User: This PaaI family thioesterase from Candidatus Thiosymbion oneisti offers a face of β-strands where charged, polar and greasy side chains lie close together. How can a nanobody suit them all at once?

The target: MSGEHSALSPIARCLRPPPPDAGVVVGGIYRYGDGVRADFLAPHEYQGHPGIVHGGVSAMLLDEVMGYAVVANQATHAITQRLRITYISPVPTGENHYLQAQLESFEGDFGVVLGNIFNQEGELLVTATGLFRLENDIAANFALRDSQTGIQPTPESRD

The starting nanobody: QVQLVESGGSLVQPGGSLRLSCAASGRTIHIEYIGWFRQAPGKEREFVAAINWDDGSTNYADSAKGRFTLSRDNTKNTVYLQMNSLKPDDTAVYYCAAALAYDLDTGKLFYSYWGQGTQVTVSS

Structure prediction before any mutation:
């Protein structure tokens, strides 16, 4: 950290594929059981409250790694449609953590993914569910998407 | 993960009543909806009813409206399906399921966990 911008914009670096040089992701993203795992350390530059990783950084890491849980199981690309995050306990900056994500179910073009951030003692700090749409024709889907949102979910489902 | 256990399935006479239970355990914070489905022999599984885990709002299939009532016991993480005026056509294995997500555009629920099922038989 010789005065370079090495820590600036880790969010921008995490928006690219999560290679070993992705800033906060230390060991890359790799297969683990039926899912994926990433080990990470967030430098203090990513704090929100002093010493605590910004909730948006935790969300970005979850989104990235959970997307790979879909790719690892379906050999395709995935786009986040919904991400629901529960912050259970603070994530301290400057400490090693790990994130695990697993594809829980898959139906049609959608995967449901669970993601969790743990400290090194195995305590759950942040948990998430996500709905990821599998990419077969991303440009056509964006062109057809209704610009109106906020439609209430219906509880009914078909197999 | 979430575990679901159904109970209360039985043999009843036509016109009778039965209450099914679905007990949820594990990481229930992820549940958005609990749904009930049924599958009769030789038929495809069909939707019966669903309840929003948080606010208790319900939706019913046409075959269930007016006869079945879905409710949640907030203190026990348990959902109940009260079935009244039972008919032989209601004979099926009944499954509860937990949906962890839904598609905002269509409202479709994505059910990730399923119980083992409980048999309901309506016969004289």
């Amino acid at each position: 950290m010789s005065g370079e911008h090495s820590a600036l914009s880790p969010i921008a670096r995490c928006l690219r594929p999560p290679p070993p040089d992705a800033g906060v992701v230390v060991g890359g993203i790799y297969r683990y059981g039926d899912g994926v795992r990433a080990d990470f350390l967030a430098p203090h530059e990513y704090q929100g409250h002093p010493g605590i990783v910004h909730g948006g950084v935790s969300a970005m890491l979850l989104d990235e790694v959970m997307g790979y849980a879909v790719v690892a199981n379906q050999a395709t690309h995935a786009i986040t449609q919904r991400l629901r995050i529960t912050y259970i306990s603070p994530v301290p900056t400057g400490e090693n953590h790990y994130l695990q994500a697993q594809l829980e179910s898959f139906e049609g073009d959608f995967g449901v993914v669970l993601g969790n951030i743990f400290n090194q003692e195995g305590e759950l700090l942040v948990t998430a569910t996500g709905l990821f749409r599998l990419e077969n024709d991303i440009a056509a889907n964006f062109a057809l998407r209704d610009s109106q949102t906020g439609i209430q979910p219906t509880p009914e489902s078909r197999d | 993960q979430v575990q679901l256990v159904e109970s209360g399935g039985s043999l009843v006479q036509p016109g009778g009543s039965l209450r099914l239970s679905c007990a949820a355990s594990g990481r229930t914070i992820h549940i958005e909806y609990i749904g009930w489905f049924r599958q009769a022999p030789g038929k495809e599984r069909e939707f019966v009813a669903a309840i929003n885990w948080d606010d208790g709002s319900t939706n019913y299939a046409d075959s269930a409206k007016g006869r079945f009532t879905l409710s949640r016991d907030n203190t026990k993480n348990t959902v109940y399906l009260q079935m009244n005026s039972l008919k032989p056509d209601d004979t099926a294995v009944y499954y509860c399921a937990a949906a962890l997500a839904y598609d905002l555009d269509t409202g479709k629920l994505f059910y990730s966990y399923w119980g083992q099922g409980t048999q309901v038989t309506v016969s004289s």

Model: It must cover the greasy parts while finding partners for the polar groups it buries. All structures and outcomes here are computed predictions, judged at the interface, rather than measurements. Numbering is sequential along each chain, not an antibody scheme. Substituted residues are always the binder's, and the partners they touch are the target's.

User: Take Leu100Tyr/Leu109Phe, in CDR3. Leu100 rests on Val112, while Leu109 has no steady partner.

Model: This candidate is far less likely to bind than the start, by the model, and has no reliable pose. Tyrosine may be too bulky beside Val112, though either substitution could be responsible.

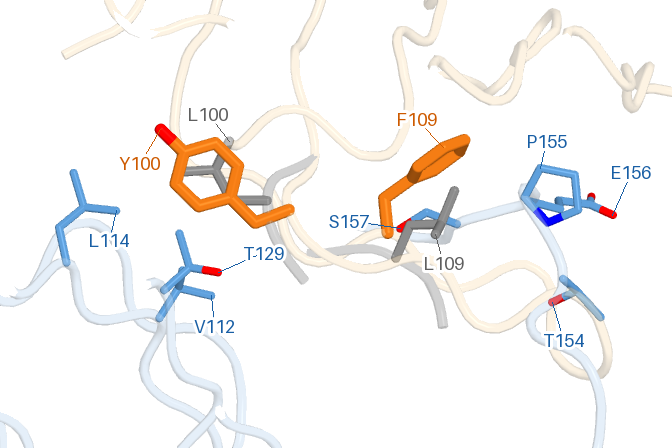
Leu100Tyr/Leu109Phe overlaid on the earlier pose near target Val112, Leu114 and Thr129, with old side chains gray, new ones orange and target residues blue. Only one of the repeated predictions is pictured each time, with dashes for its possible hydrogen bonds; the text follows the consensus of the predictions, so the two can differ.

User: What about Glu32Tyr/Gly107Pro/Leu109His/Ser112Ile? Glu32 forms salt bridges with Arg82 and Arg84, Ser112 hydrogen-bonds to Ser105, and the other two lack lasting contacts.

Model: The model makes binding much less likely and finds no convincing placement. Removing the charge facing two arginines is a plausible cause, but isoleucine also lacks serine's hydroxyl, and proline constrains the loop.

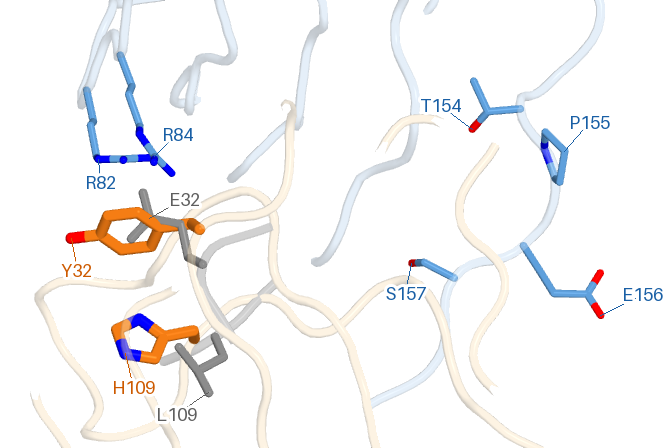
Glu32Tyr and Leu109His, with target Arg82 and Arg84.

User: And Ile31Tyr/Tyr102Trp? Ile31 grazes Arg84, and Tyr102 lies against Arg82.

Model: That is less likely to bind, by the model. Tyr31 makes a backbone hydrogen bond with Arg84 and Trp102 still meets Arg82, so these contacts don't explain the decline.

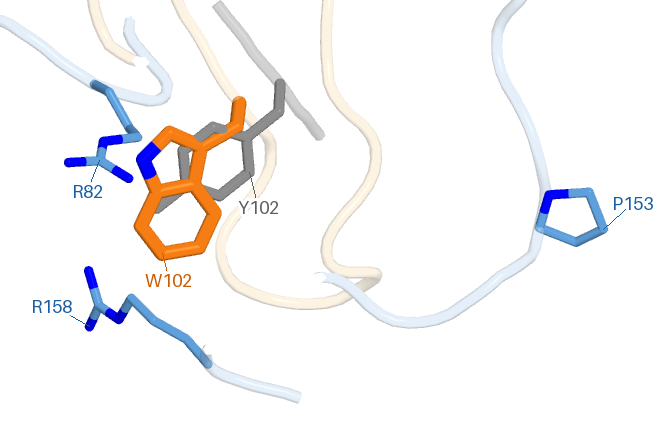
Tyr102Trp beside target Arg82, Pro153 and Arg158.

User: How does Lys108His/Phe110Arg fare? Lys108 pairs with Glu107, and the binder's Phe110 nestles against Glu107, Val112, Leu131 and the target's own Phe110.

Model: Its predicted chance of binding falls steeply, with no trustworthy pose. Arginine brings charge to a largely hydrophobic patch, while mostly neutral histidine is a poor salt-bridge partner. Both may contribute.

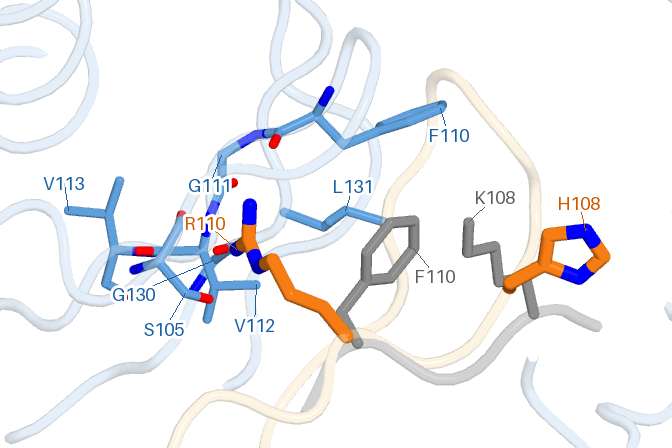
Lys108His/Phe110Arg on the earlier pose, near target Phe110, Val112 and Leu131.

User: Consider Tyr102Ser/Gly107Arg/Leu109Ile/Tyr111Asn. Tyr102 leans on Arg82, Tyr111 brushes Ser105, and the others hold no steady contact.

Model: By the model, it is far less likely to bind, and its placement is unresolved. Losing two aromatic rings and a flexible glycine might reshape CDR3, but no single cause stands out.

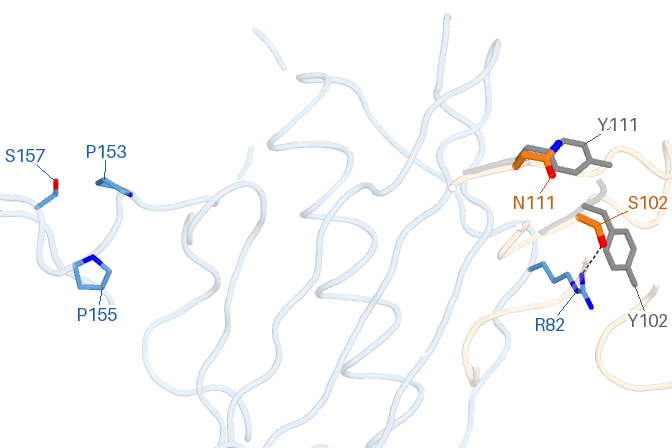
Tyr102Ser and Tyr111Asn, with target Arg82, Pro153 and Pro155.

User: What of Thr28Ile/Asn52Ser, in CDR1 and CDR2? Neither original residue consistently touches the target.

Model: Binding is about as likely as before, by the model, so the start remains the running best. Neither replacement finds a partner, which probably explains the indifference. The pose shifts, bringing binder Lys108 closer against Glu107 and taking Leu100 off Val112.

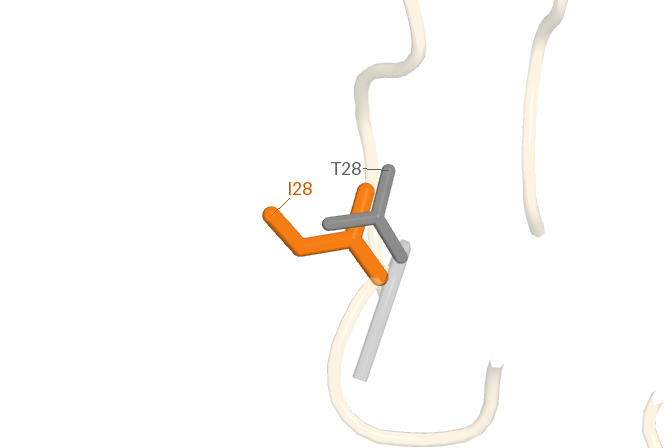
Thr28Ile, with no target residue close enough to draw.

User: And Leu104Phe/Tyr113Ser? Leu104 has no regular partner, while Tyr113 hydrogen-bonds to Glu104.

Model: The predicted likelihood of binding is essentially unchanged, and neither substitution is kept. Neither new residue holds a contact, and binder Leu100 leaves Val112 as the pose moves. The bond to Glu104 seems dispensable here.

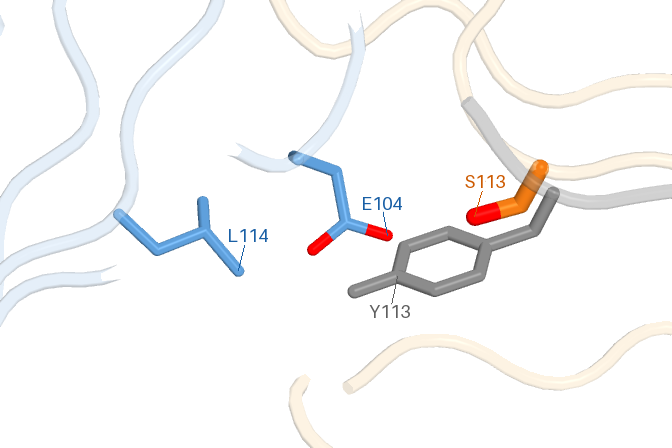
Tyr113Ser near target Glu104 and Leu114.

User: What happens with His30Thr/Asn59Tyr? His30 lies over Leu114, Thr127 and Thr129 and hydrogen-bonds to Thr127. Asn59 has no stable contact.

Model: The model finds it about equally likely to bind, so the running best stands. Thr30 keeps Leu114 and Thr129 and gains a backbone hydrogen bond with Arg84, but loses Thr127. Tyr59 reaches Pro155. In the shifted pose, binder Asp54 loses its salt bridge to Arg84 and Ala101 leaves Val112, so gains and losses may cancel.

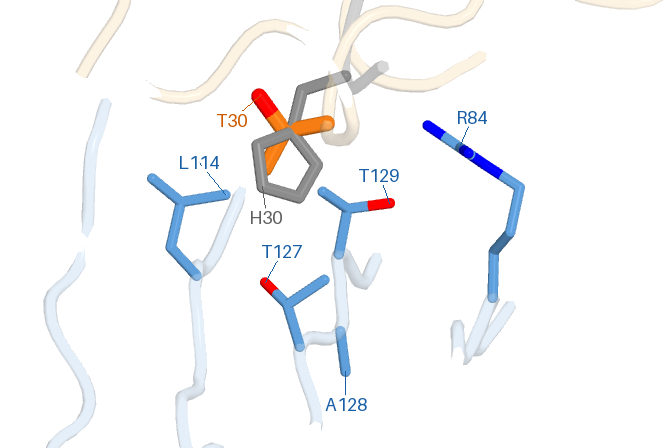
His30Thr among target Arg84, Leu114, Thr127 and Thr129.

User: How about Tyr102Val/Asp105Glu? Tyr102 sits against Arg82, and Asp105 has no steady partner.

Model: It is more likely to bind, by the model, and becomes the running best. Val102 only skims Arg82 and Leu131, Glu105 holds no contact, and binder Asp54 loses its bridge to Arg84 as the pose shifts. These contacts don't explain the gain; perhaps compact valine lets the loop settle better.

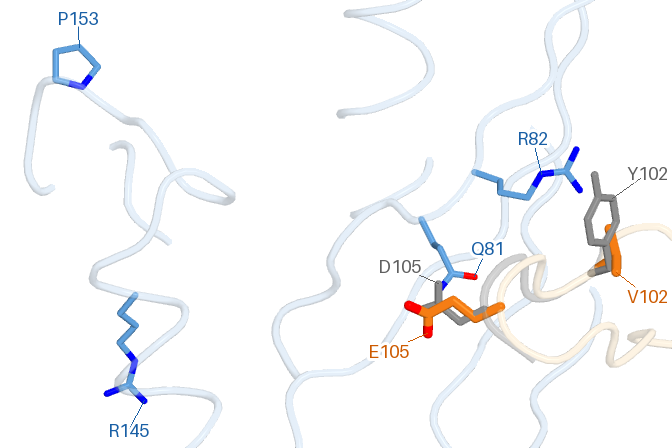
Tyr102Val/Asp105Glu near target Gln81, Arg82 and Arg145.

User: From there, what does His30Asn/Glu105Thr do? His30 now touches Leu114, Thr127, Ala128 and Thr129, still hydrogen-bonding to Thr127. Glu105 is unpartnered.

Model: The model rates binding more likely, and both substitutions carry forward. Asn30 keeps Leu114, Thr129 and the Thr127 bond while adding a backbone hydrogen bond with Arg84, a combination neither histidine nor threonine offers. That may be the advantage, though it isn't isolated. Thr105 finds no partner, and binder Leu100 gains a backbone hydrogen bond with Thr129.

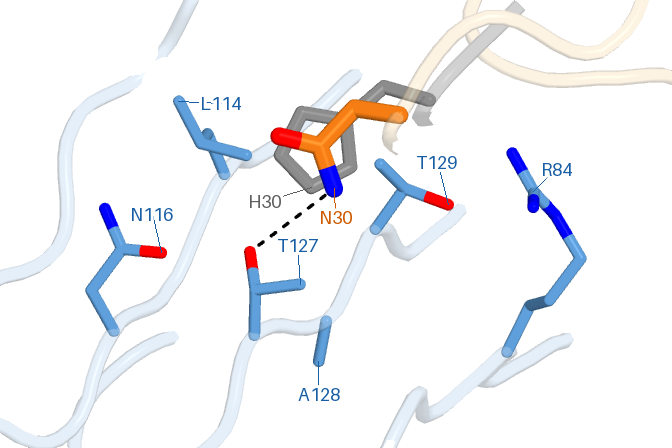
His30Asn beside target Arg84, Leu114, Thr127 and Thr129.

User: Next is Val102Pro/Asp103Val. Val102 lightly touches Arg82 and Leu131, and Asp103 grazes Gln81, Phe110 and Leu131.

Model: This one is much less likely to bind, by the model, with no dependable pose. Proline removes a backbone NH and restricts the chain, and valine also favors particular backbone angles, so the loop may lose its fit.

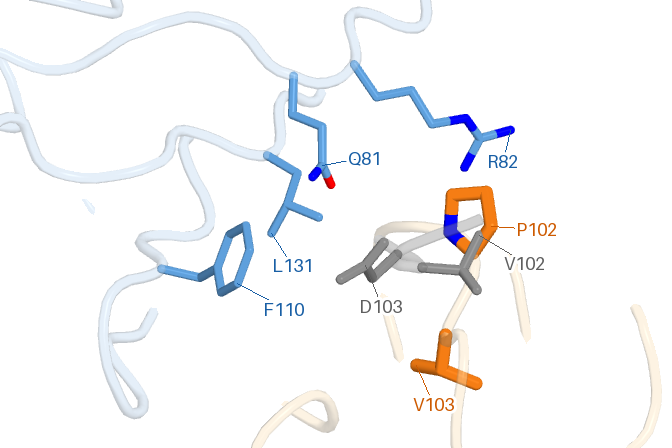
Val102Pro/Asp103Val on the earlier pose, with target Gln81, Arg82, Phe110 and Leu131.

User: And Thr106Asn/Ser112His? Thr106 rests against Arg158, and Ser112 hydrogen-bonds to Ser105.

Model: Binding becomes less likely in the prediction. Asn106 loses Arg158, while His112 presses against Glu104 and Ser105 and hydrogen-bonds to the Glu104 backbone instead. The larger ring may fit less well than serine, or the lost Arg158 contact may matter.

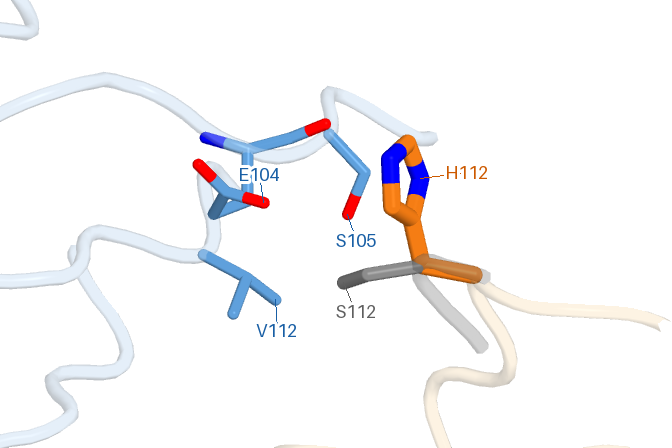
Ser112His with target Glu104, Ser105 and Val112.

User: What about Arg27Ser/Asp55Ser/Thr105Ser/Leu109Ile? Arg27 lies along Phe118 and Leu124, and the rest have no consistent contacts.

Model: By the model, this candidate is more likely to bind, making it the running best. Of the new residues, only the binder's Ser105 touches the target, faintly, at Gln81. Elsewhere, binder Leu100 settles against Val112 and Thr129, and Val102 gains a backbone hydrogen bond with Arg82. The benefit appears indirect, through better seating of CDR3, and cannot be assigned to one substitution.

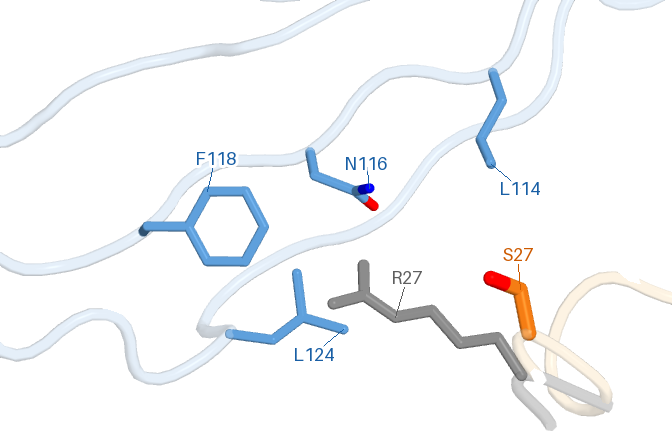
Arg27Ser near target Leu114, Phe118 and Leu124.

User: How does Phe110Asn/Tyr113Arg compare? The binder's Phe110 contacts Glu107, Phe110, Val112 and Leu131, while Tyr113 lies against Glu104 and hydrogen-bonds to it.

Model: It is far less likely to bind, by the model, and no clear pose emerges. Since serine at binder position 113 is tolerated in an earlier candidate, suspicion falls mainly on asparagine, which is too small and polar to cover the hydrophobic patch.

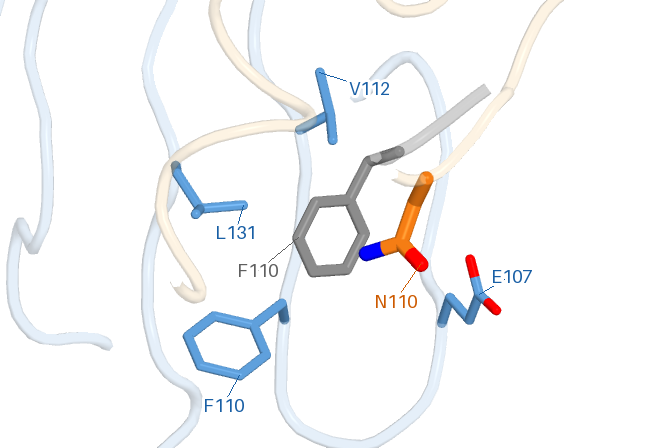
Phe110Asn on the earlier pose, facing target Glu107, Phe110, Val112 and Leu131.

User: And Leu104Arg/Ser112Asp? Leu104 now leans against Arg82, and Ser112 keeps its bond to Ser105.

Model: The modelled chance of binding drops sharply, leaving no credible placement. Like charges may repel at both spots: the new arginine would sit by target Arg82, and the aspartate near target Glu104.

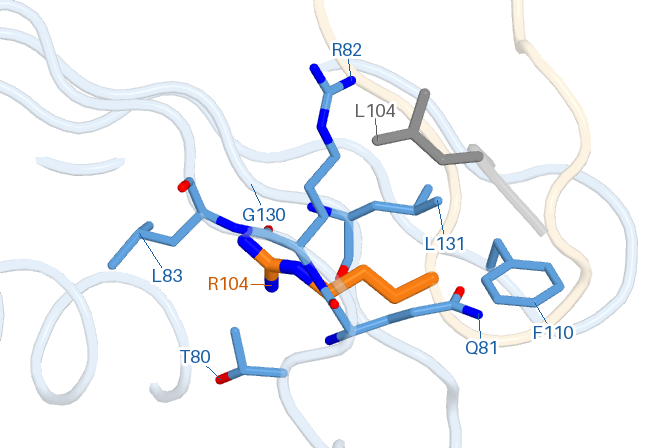
Leu104Arg on the earlier pose, near target Gln81, Arg82 and Leu131.

User: What does Glu32Met/Tyr113His do? Glu32 still bridges Arg82 and Arg84, and Tyr113 still bonds to Glu104.

Model: The model judges it much less likely to bind and cannot place it reliably. Methionine, like tyrosine at position 32, leaves the arginines without their countercharge. That is the likelier cause, although neither replacement appears alone.

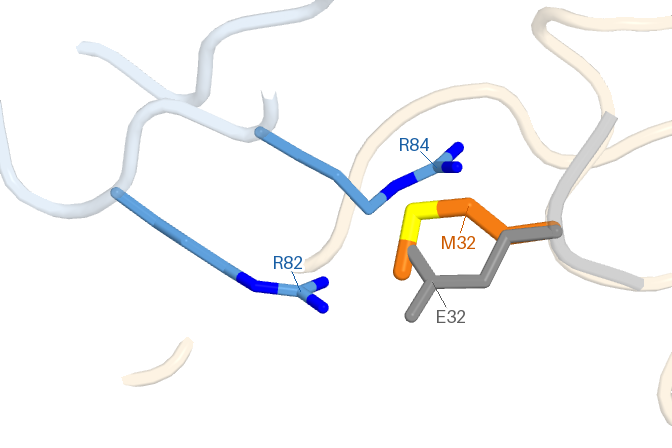
Glu32Met beside target Arg82 and Arg84.

User: Which design is best overall?

Model: The one carrying Arg27Ser/His30Asn/Asp55Ser/Tyr102Val/Asp105Ser/Leu109Ile relative to the start. By the model, it is far more likely to bind than the starting nanobody, and its interface is confidently predicted.

Its sequence: QVQLVESGGSLVQPGGSLRLSCAASGSTINIEYIGWFRQAPGKEREFVAAINWDSGSTNYADSAKGRFTLSRDNTKNTVYLQMNSLKPDDTAVYYCAAALAVDLSTGKIFYSYWGQGTQVTVSS

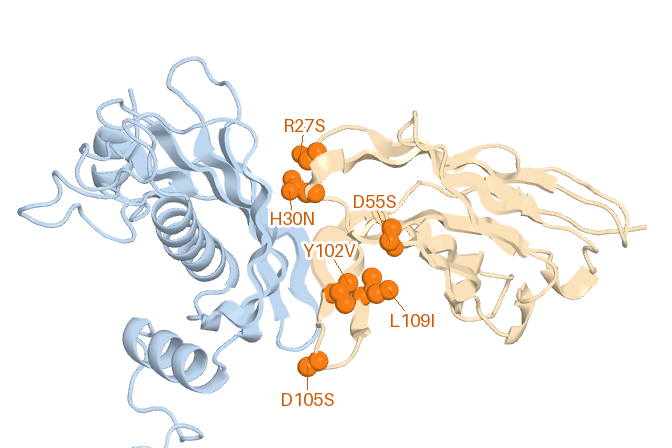
The whole final complex, with the target pale blue, the binder pale orange and side chains that differ from the start as orange spheres.

User: So what does this target want from a binder?

Model: The predictions favor an acid at binder position 32, facing target Arg82 and Arg84, and an aromatic ring at 110, over target Phe110, Val112 and Leu131. Binder Leu100 and Ala101 add compact hydrophobic cover, and Ile29 rests on target Thr86 and Ile88. Asparagine suits position 30, bonding to target Thr127, and valine suits 102; both also make backbone hydrogen bonds with the arginine-bearing strand. At the edge, the favored design keeps Lys108 for target Glu107 and a small serine at 112 for target Ser105, while Tyr113 seems less essential.

Because substitutions always come in groups, the cautions are inferences. The predictions disfavor neutralizing binder position 32, making 110 polar, adding bulk at 100 or 112, putting proline at 102, and placing like charges beside target Arg82 or Glu104.